# Editing a nanobody against 6-carboxy-5,6,7,8-tetrahydropterin synthase

The binder covers a surface made mostly of loops and short stretches of strand on 6-carboxy-5,6,7,8-tetrahydropterin synthase from Zetaproteobacteria. Every structure and effect described here is predicted, and none comes from a measurement.

Target sequence: MAIFELSIQTHFSAAHSLRDYPGDCARLHGHNWHVRLYVECEELDEIGLGIDYKIMKNELKAALEPWDHYNLNDVPPFDSINPSSENVARELYREMSRRLDDERIRVSRVEISETCTAKVTYRP

Starting nanobody: EVQLVESGGGLVQPGGSLRLSCAASGRIDSNWLMGWFRQAPGQEREFVALIFWAGGGTDYSDSAKGRFTISRDNAKNTVYLQMNSLKPEDTGVYFCAAADLDDEEEQYWGQGTQVTVSS

Predicted complex (target, then binder):
């Protein structure tokens, strides 16, 4: 059976530091974080949509709001686990799954990048 | 281009307080960071504190936590560092820094202001 996978992209700005990892001591440690959210379904709804992109985008932006323009190290759960790109991706996946998953729609994966040349993908 | 001018440094006794100011020329947009670094003689420049120009985000070095507070006044295009409970090891030149998160290649520096903590 075919699978539809829909995606949207956005960004947020946040500082972070990795506990027990030395960084560049002469730089301010903040980034624009690029995020792509993927949702999959096997069946379309009554009007032929997988999910409304506006809904995807609004929910993603709401999930990112507590992180945007903050130091991730001060925002749970990153006040206890290092806010690595891997951990950020996993936490965002869990939150988006909680917001969007239903019997027909499932969040499939999340991509996070701090730079244009490196990204992490989280999928369960 | 942004120019940064620090002020407020000086000589203070251990346990005293100082407030540093950094005035920025040019427009600082919402997606900027500003912060403070310091450099003791013969040492590398080290991070002290940062603040987002928008939102509530701040961060501090371990040595600054609990004693120093970074703040901003967007209308005056100025960032501040309130330094309390100063120790001789806080002695050094304090530099203001600014970074545009949309242009990762550039970080701007002020000329520095001297802070001396001595009895």
């Amino acid at each position: 059976m075919a699978i539809f996978e829909l995606s949207i992209q956005t960004h947020f700005s946040a500082a972070h530091s990795l506990r027990d990892y030395p960084g560049d001591c002469a730089r301010l440690h903040g980034h624009n974080w690029h995020v792509r959210l993927y949702v999959e379904c096997e069946e379309l709804d009554e009007i032929g949509l997988g999910i409304d992109y506006k809904i995807m985008k609004n929910e993603l932006k709401a999930a990112l709001e507590p992180w945007d323009h903050y130091n991730l190290n001060d925002v749970p759960p990153f006040d206890s686990i290092n806010p690595s790109s891997e951990n950020v991706a996993r936490e965002l996946y869990r939150e988006m799954s909680r917001r969007l998953d239903d019997e027909r729609i499932r969040v499939s994966r999340v991509e996070i990048s701090e730079t244009c040349t490196a990204k992490v993908t989280y999928r369960p | 281009e942004v120019q940064l001018v620090e002020s407020g440094g000086g000589l203070v006794q251990p346990g005293g307080s100082l407030r540093l100011s950094c005035a920025a020329s040019g427009r600082i947009d919402s997606n900027w960071l500003m912060g403070w670094f310091r450099q003791a003689p013969g040492q590398e420049r080290e991070f002290v504190a940062l603040i987002f120009w928008a939102g509530g985000g701040t961060d501090y070095s371990d040595s600054a936590k609990g004693r120093f507070t970074i703040s901003r006044d967007n209308a005056k295009n100025t960032v501040y560092l309130q330094m309390n409970s100063l120790k001789p090891e806080d002695t050094g030149v304090y530099f203001c820094a600014a970074a545009d998160l949309d242009d990762e290649e550039e970080q701007y520096w002020g000329q520095g202001t001297q802070v001396t903590v001595s009895s």

Residues are numbered sequentially along each chain, not by an antibody scheme. At the start, binder L33, F37, L50 and Q107 surround target L28, binder F52 lies against target S13–A15, H69 and Y70, and hydrogen bonds reach target N32 and N71. Each variant is compared with the parent sequence, meaning the best design so far.

## 1. What does Q107F do in CDR3?

Q107F is predicted to be deleterious. The glutamine rests on target L28 and hydrogen-bonds to the backbone of A26 and L28. Phenylalanine cannot make those bonds, a plausible cause, although the variant cannot be placed reliably on the target.

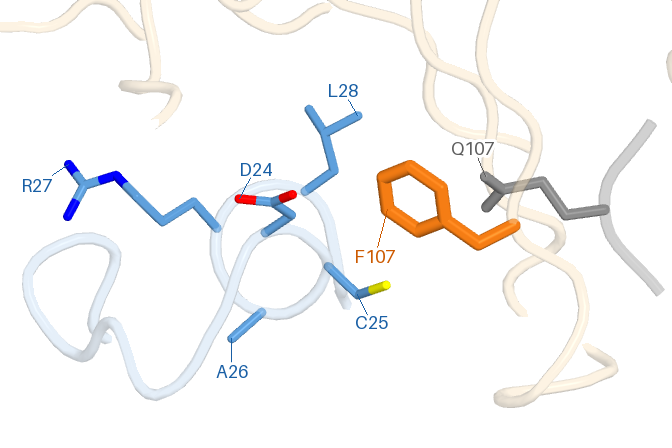
Q107F beside target A26, R27 and L28, with the old side chain gray, the new one orange and target residues blue. Each close-up shows one of several predicted models, with close polar atoms joined by dashes; the description keeps to bonds found in a majority of the models.

## 2. How do L50A, A54S and D59N fare together?

This CDR2 variant ranks lower. In the parent sequence, L50 contacts target L28, A54 grazes target H69, and D59 hydrogen-bonds to target N71. The new arrangement is uncertain, but shortening the leucine may remove useful nonpolar contact.

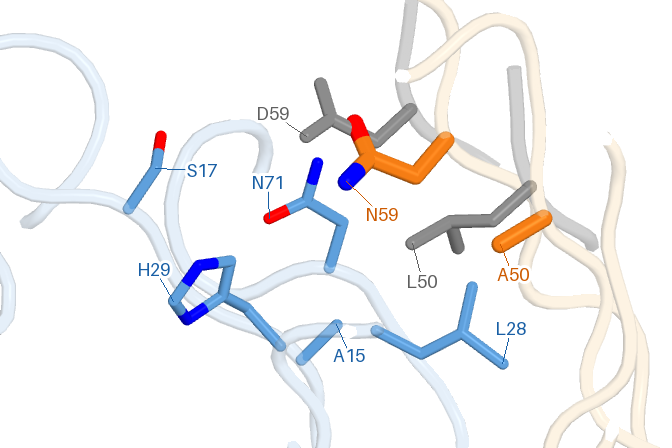
D59N and L50A with target L28 and N71.

## 3. What follows from D59I?

Predicted affinity falls sharply. Isoleucine has no polar group to replace the aspartate's hydrogen bond to target N71. That loss may matter, though no dependable model of the complex emerges.

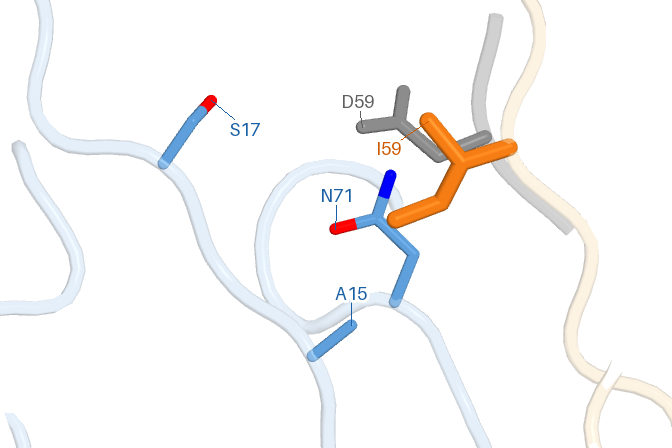
D59I near target A15, S17 and N71.

## 4. What about D59N alone?

D59N is predicted to be neutral and is not kept. Asparagine preserves both the hydrogen bond and the packing with target N71, so the negative charge seems dispensable. This suggests that the loss in variant 2 involves L50A or A54S.

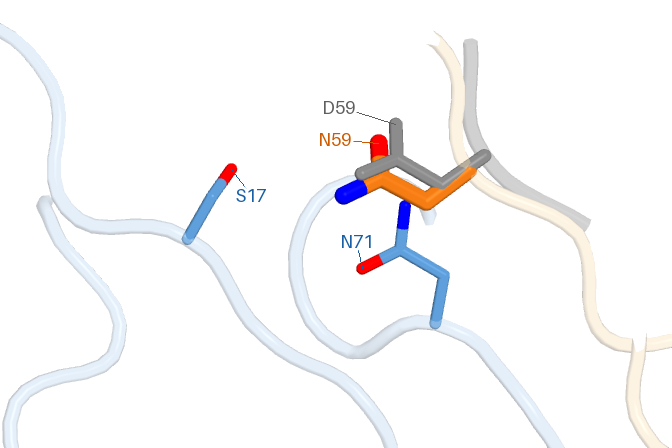
D59N near target S17 and N71.

## 5. What happens with L33A, L50F and G56L?

The combination is predicted to destabilize the complex greatly. Binder L33 in CDR1 and L50 in CDR2 both contact target L28 beforehand, while G56 skims target H69 and Y70. Reshaping the pocket around L28 may be responsible, but the new geometry is unresolved and no edit is isolated.

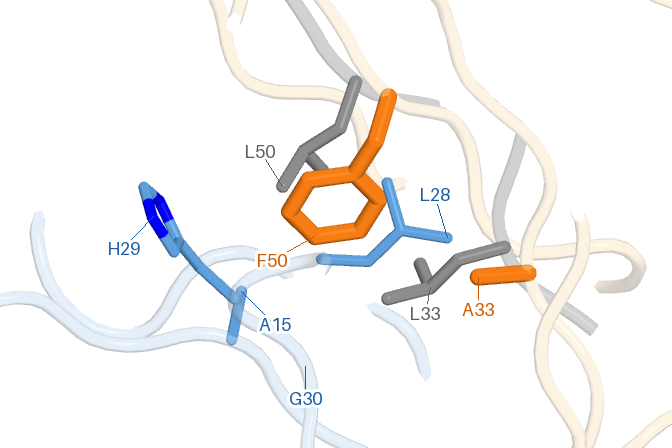
L50F and L33A with target L28, H29 and G30.

## 6. How does D59S compare?

D59S ranks far higher and enters the parent sequence. Serine keeps the hydrogen bond and packing with target N71 and adds a bond to target D74.

Elsewhere, binder framework residues R45 and F47 gain hydrogen bonds to the backbone of target A26 and C25, respectively, and binder A97 meets target L28. Some bonds disappear, including binder N31 to target S13 and binder G57 to target H69. The smaller polar side chain may let the whole nanobody settle differently.

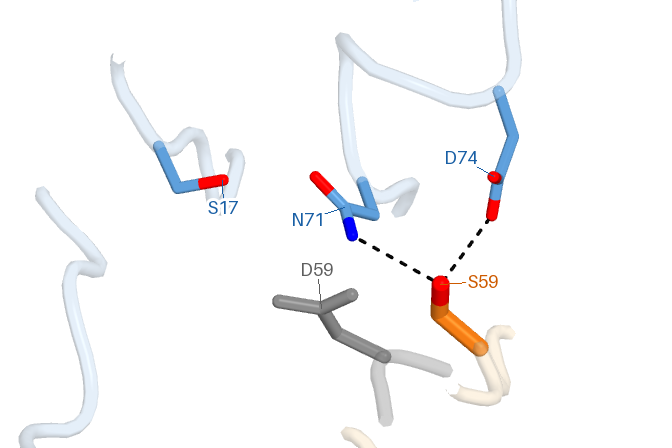
D59S with target S17, N71 and D74.

## 7. What is the effect of L33Y?

L33Y scores far below the parent sequence. Tyrosine trades the leucine's packing on target L28 for a hydrogen bond to the target G30 backbone, and binder F37 loses target A26 and L28. The new bond apparently cannot repay the lost nonpolar contact.

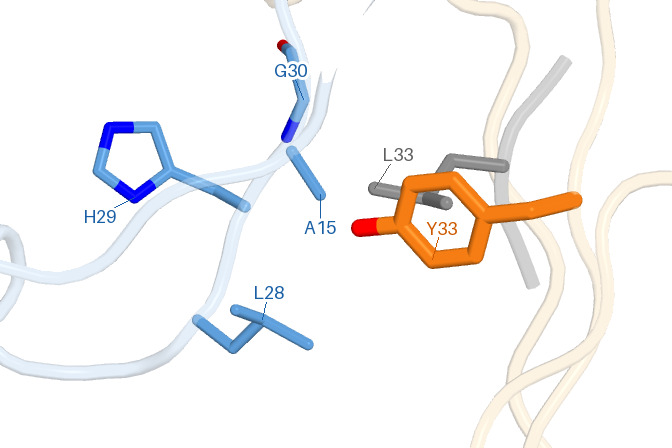
L33Y beside target L28, H29 and G30.

## 8. What does A99Q change in CDR3?

Predicted affinity rises, and A99Q is carried forward. Like alanine, glutamine touches target L28, but it also reaches G30, packing there and hydrogen-bonding to its backbone. This added reach probably helps, as may the restored bond from binder N31 to target S13.

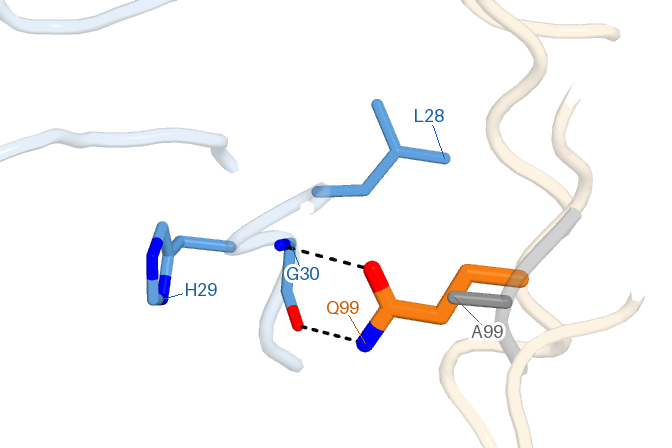
A99Q with target L28, H29 and G30.

## 9. Where does L101M rank?

L101M ranks about level, so the parent sequence keeps its CDR3 leucine. Both side chains contact target G30. Methionine adds packing on target S13 and H31, but this position's backbone bond to target N32 is lost, as is binder N31's bond to S13. Gains and losses may cancel.

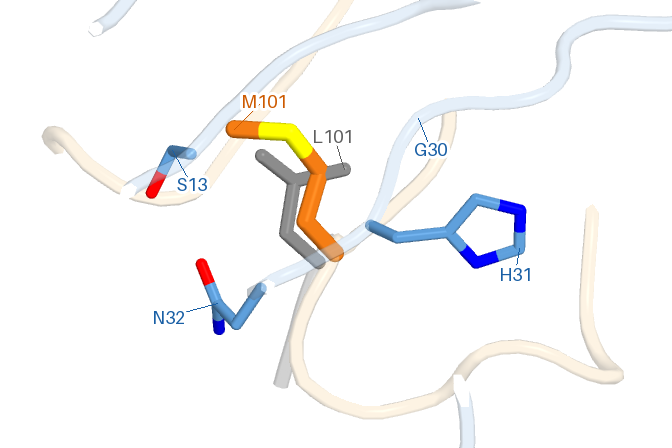
L101M among target S13, G30, H31 and N32.

## 10. What comes of G57K, Q99T and L101T?

Together they are predicted to be strongly deleterious. Binder K57 gains packing on target Y70 and T101 on target H31, but T99 lacks the glutamine's hold on target G30. Binder N31 also loses its bonds to target S13 and N32. These polar losses may outweigh the packing, though no single edit can be blamed.

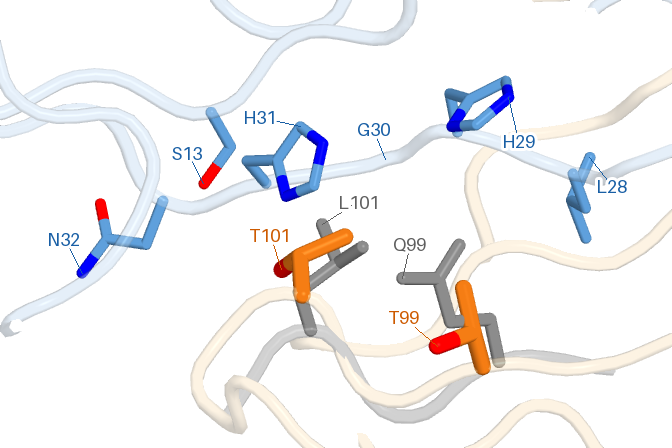
L101T and Q99T along target L28 to N32.

## 11. How does the complex respond to M34F, A54Q and T58P?

The set is predicted to stabilize it, and all three edits join the parent sequence. Before and after, binder positions 34 (CDR1), 54 and 58 (CDR2) only brush target L28, H69 and D74, respectively, so their contacts do not explain the gain. Binder G57 regains its backbone bond with target H69, perhaps through a change in loop shape, while Q99 stops packing on target L28.

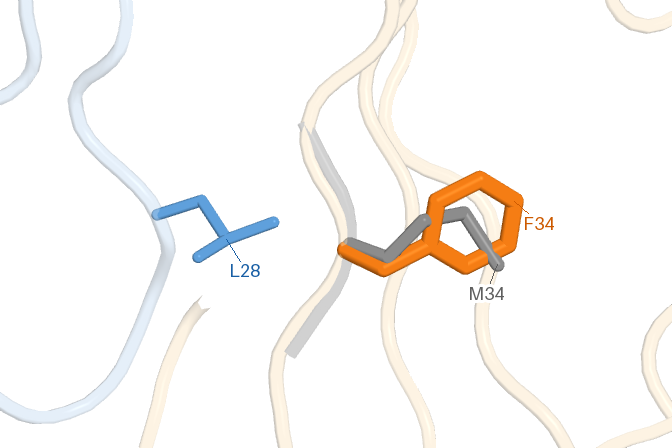
M34F near target L28.

## 12. What do L33V, F52S and Q107P do?

Predicted affinity drops steeply, and the binder's placement becomes uncertain. Valine shortens a contact with target L28, serine removes the ring lying on target A14, A15, H69 and Y70, and proline removes the amide bonded to the L28 backbone. Any of these could contribute.

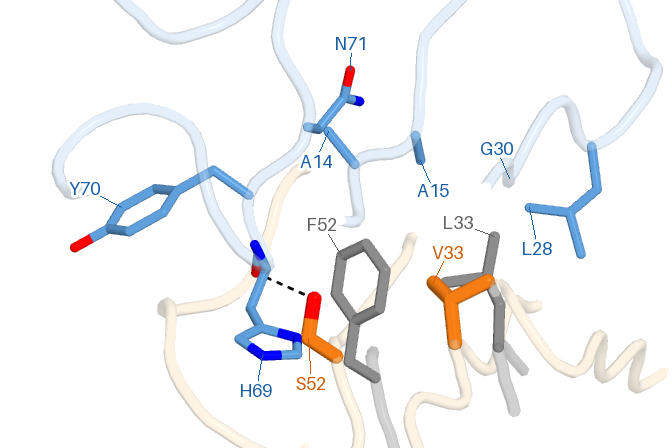
F52S and L33V with target A14, A15, L28, H69 and Y70.

## 13. Where do G35L, F52W and L101D leave the design?

It ranks far lower. Binder L35 presses on target L28, which glycine hardly reaches, W52 adds a bond to the target Y70 backbone, and D101 bonds to target S13. However, binder L33 loses target L28, F37 loses target A26, and N31 loses its bond to target N32. The added bulk may displace established contacts.

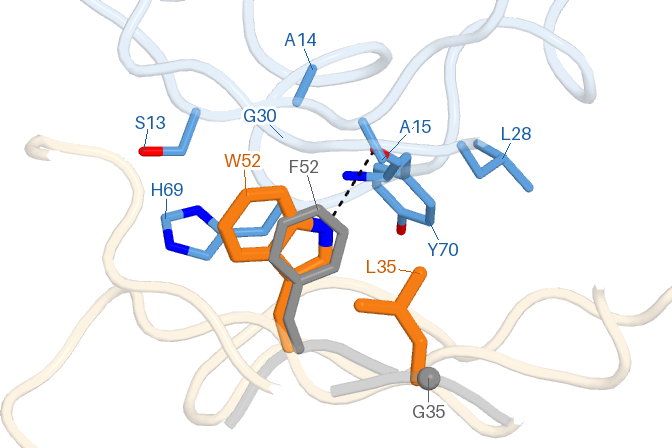
F52W and G35L with target S13, L28, H69 and Y70.

## 14. What about F34Y, G35D and G56E?

This variant is predicted to be highly deleterious. Binder E56 packs against target Y70, which glycine only skims, but Y34 has no stable contact and D35 puts a charge near nonpolar target L28. Binder L33, F37 and N31 lose the same contacts as in variant 13, suggesting a similar disturbance. Both variants replace G35, but neither isolates that edit.

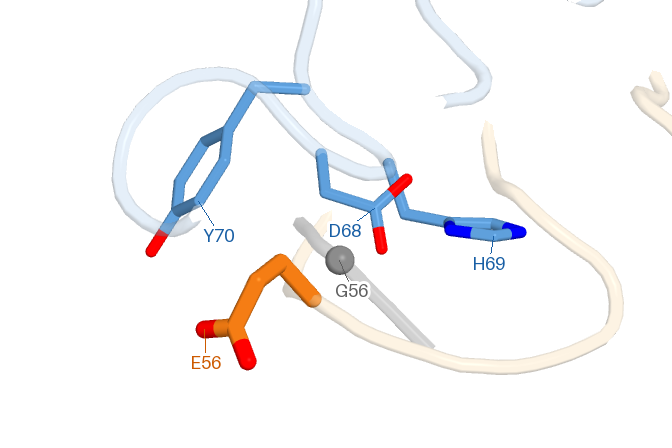
G56E beside target D68, H69 and Y70.

## 15. How does A97F fare in CDR3?

A97F scores below the parent sequence. Alanine sits against target L28, whereas the larger phenylalanine scarcely meets it, and binder L33 and F37 lose their packing on L28 too. The ring probably does not fit this pocket.

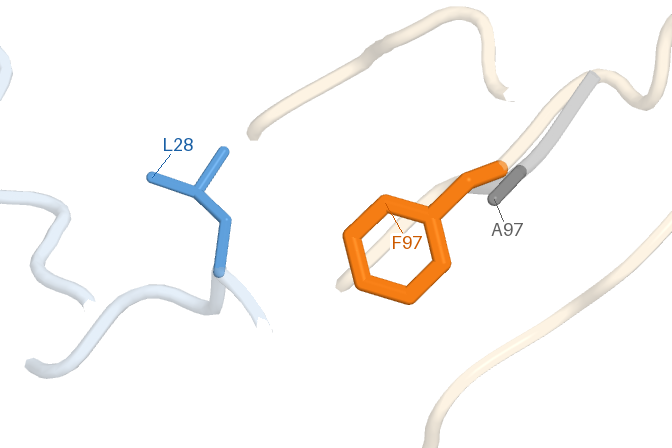
A97F beside target L28.

## 16. What does G56K do in CDR2?

Predicted affinity is essentially unchanged, and the edit is not retained. Where glycine makes only glancing contact, lysine lies along target H69 and Y70 and hydrogen-bonds to the D68 backbone. Losing the backbone bond between binder G57 and target H69 may offset this.

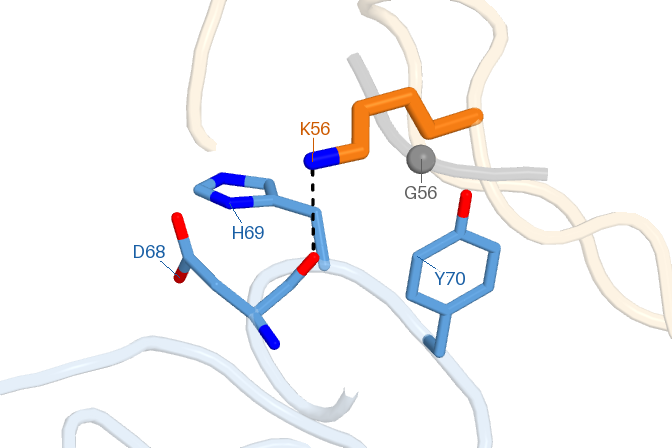
G56K with target D68, H69 and Y70.

## 17. What is the effect of Q99R?

Q99R is predicted to destabilize the complex, so glutamine stays. Arginine keeps the bond to the target G30 backbone but packs on L28 instead of G30. Binder A97 loses target L28 and binder N31 loses its bond to target N32, suggesting that the longer, charged side chain unsettles its neighbors.

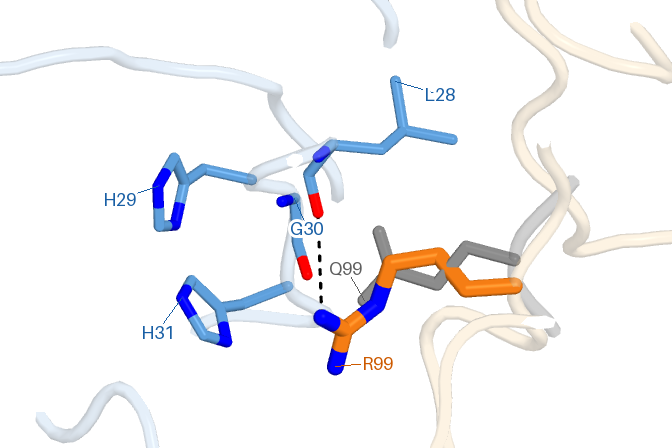
Q99R along target L28 to H31.

## What does this target want from a binder?

The best design carries M34F, A54Q, T58P, D59S and A99Q. It ranks far above the start, and its interface is predicted with confidence.

Final sequence: EVQLVESGGGLVQPGGSLRLSCAASGRIDSNWLFGWFRQAPGQEREFVALIFWQGGGPSYSDSAKGRFTISRDNAKNTVYLQMNSLKPEDTGVYFCAAQDLDDEEEQYWGQGTQVTVSS

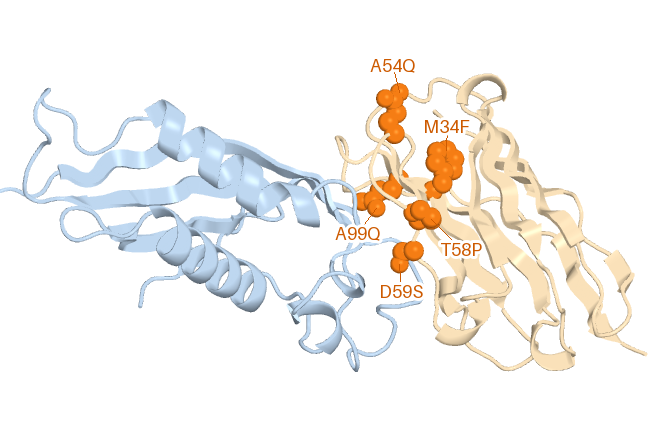
The final complex, with the target pale blue, the binder pale orange and side chains that differ from the start as orange spheres.

The predictions favor a snug nonpolar pocket around target L28, formed by binder L33, F37 and a small A97. They also favor glutamines at binder positions 99 and 107, whose amides bond to the backbone of target G30 and L28.

In CDR2, the clearest preference is for a small polar serine at 59, bridging target N71 and D74. The best design also keeps aromatic F52 against target A14, A15, H69 and Y70, and hydrogen bonds from binder N31, D102 and the L101 backbone to target N32. Binder R45 and F47 anchor the framework to the backbone of target A26 and C25.

The predictions disfavor aromatic replacements at binder positions 33, 97 and 107, isoleucine at 59, arginine at 99 and, less certainly, replacing G35. Positions 56 and 101 tolerate some change, but extra contacts tend to bring no predicted benefit when they disturb the pocket around target L28 or the bonds to target N32.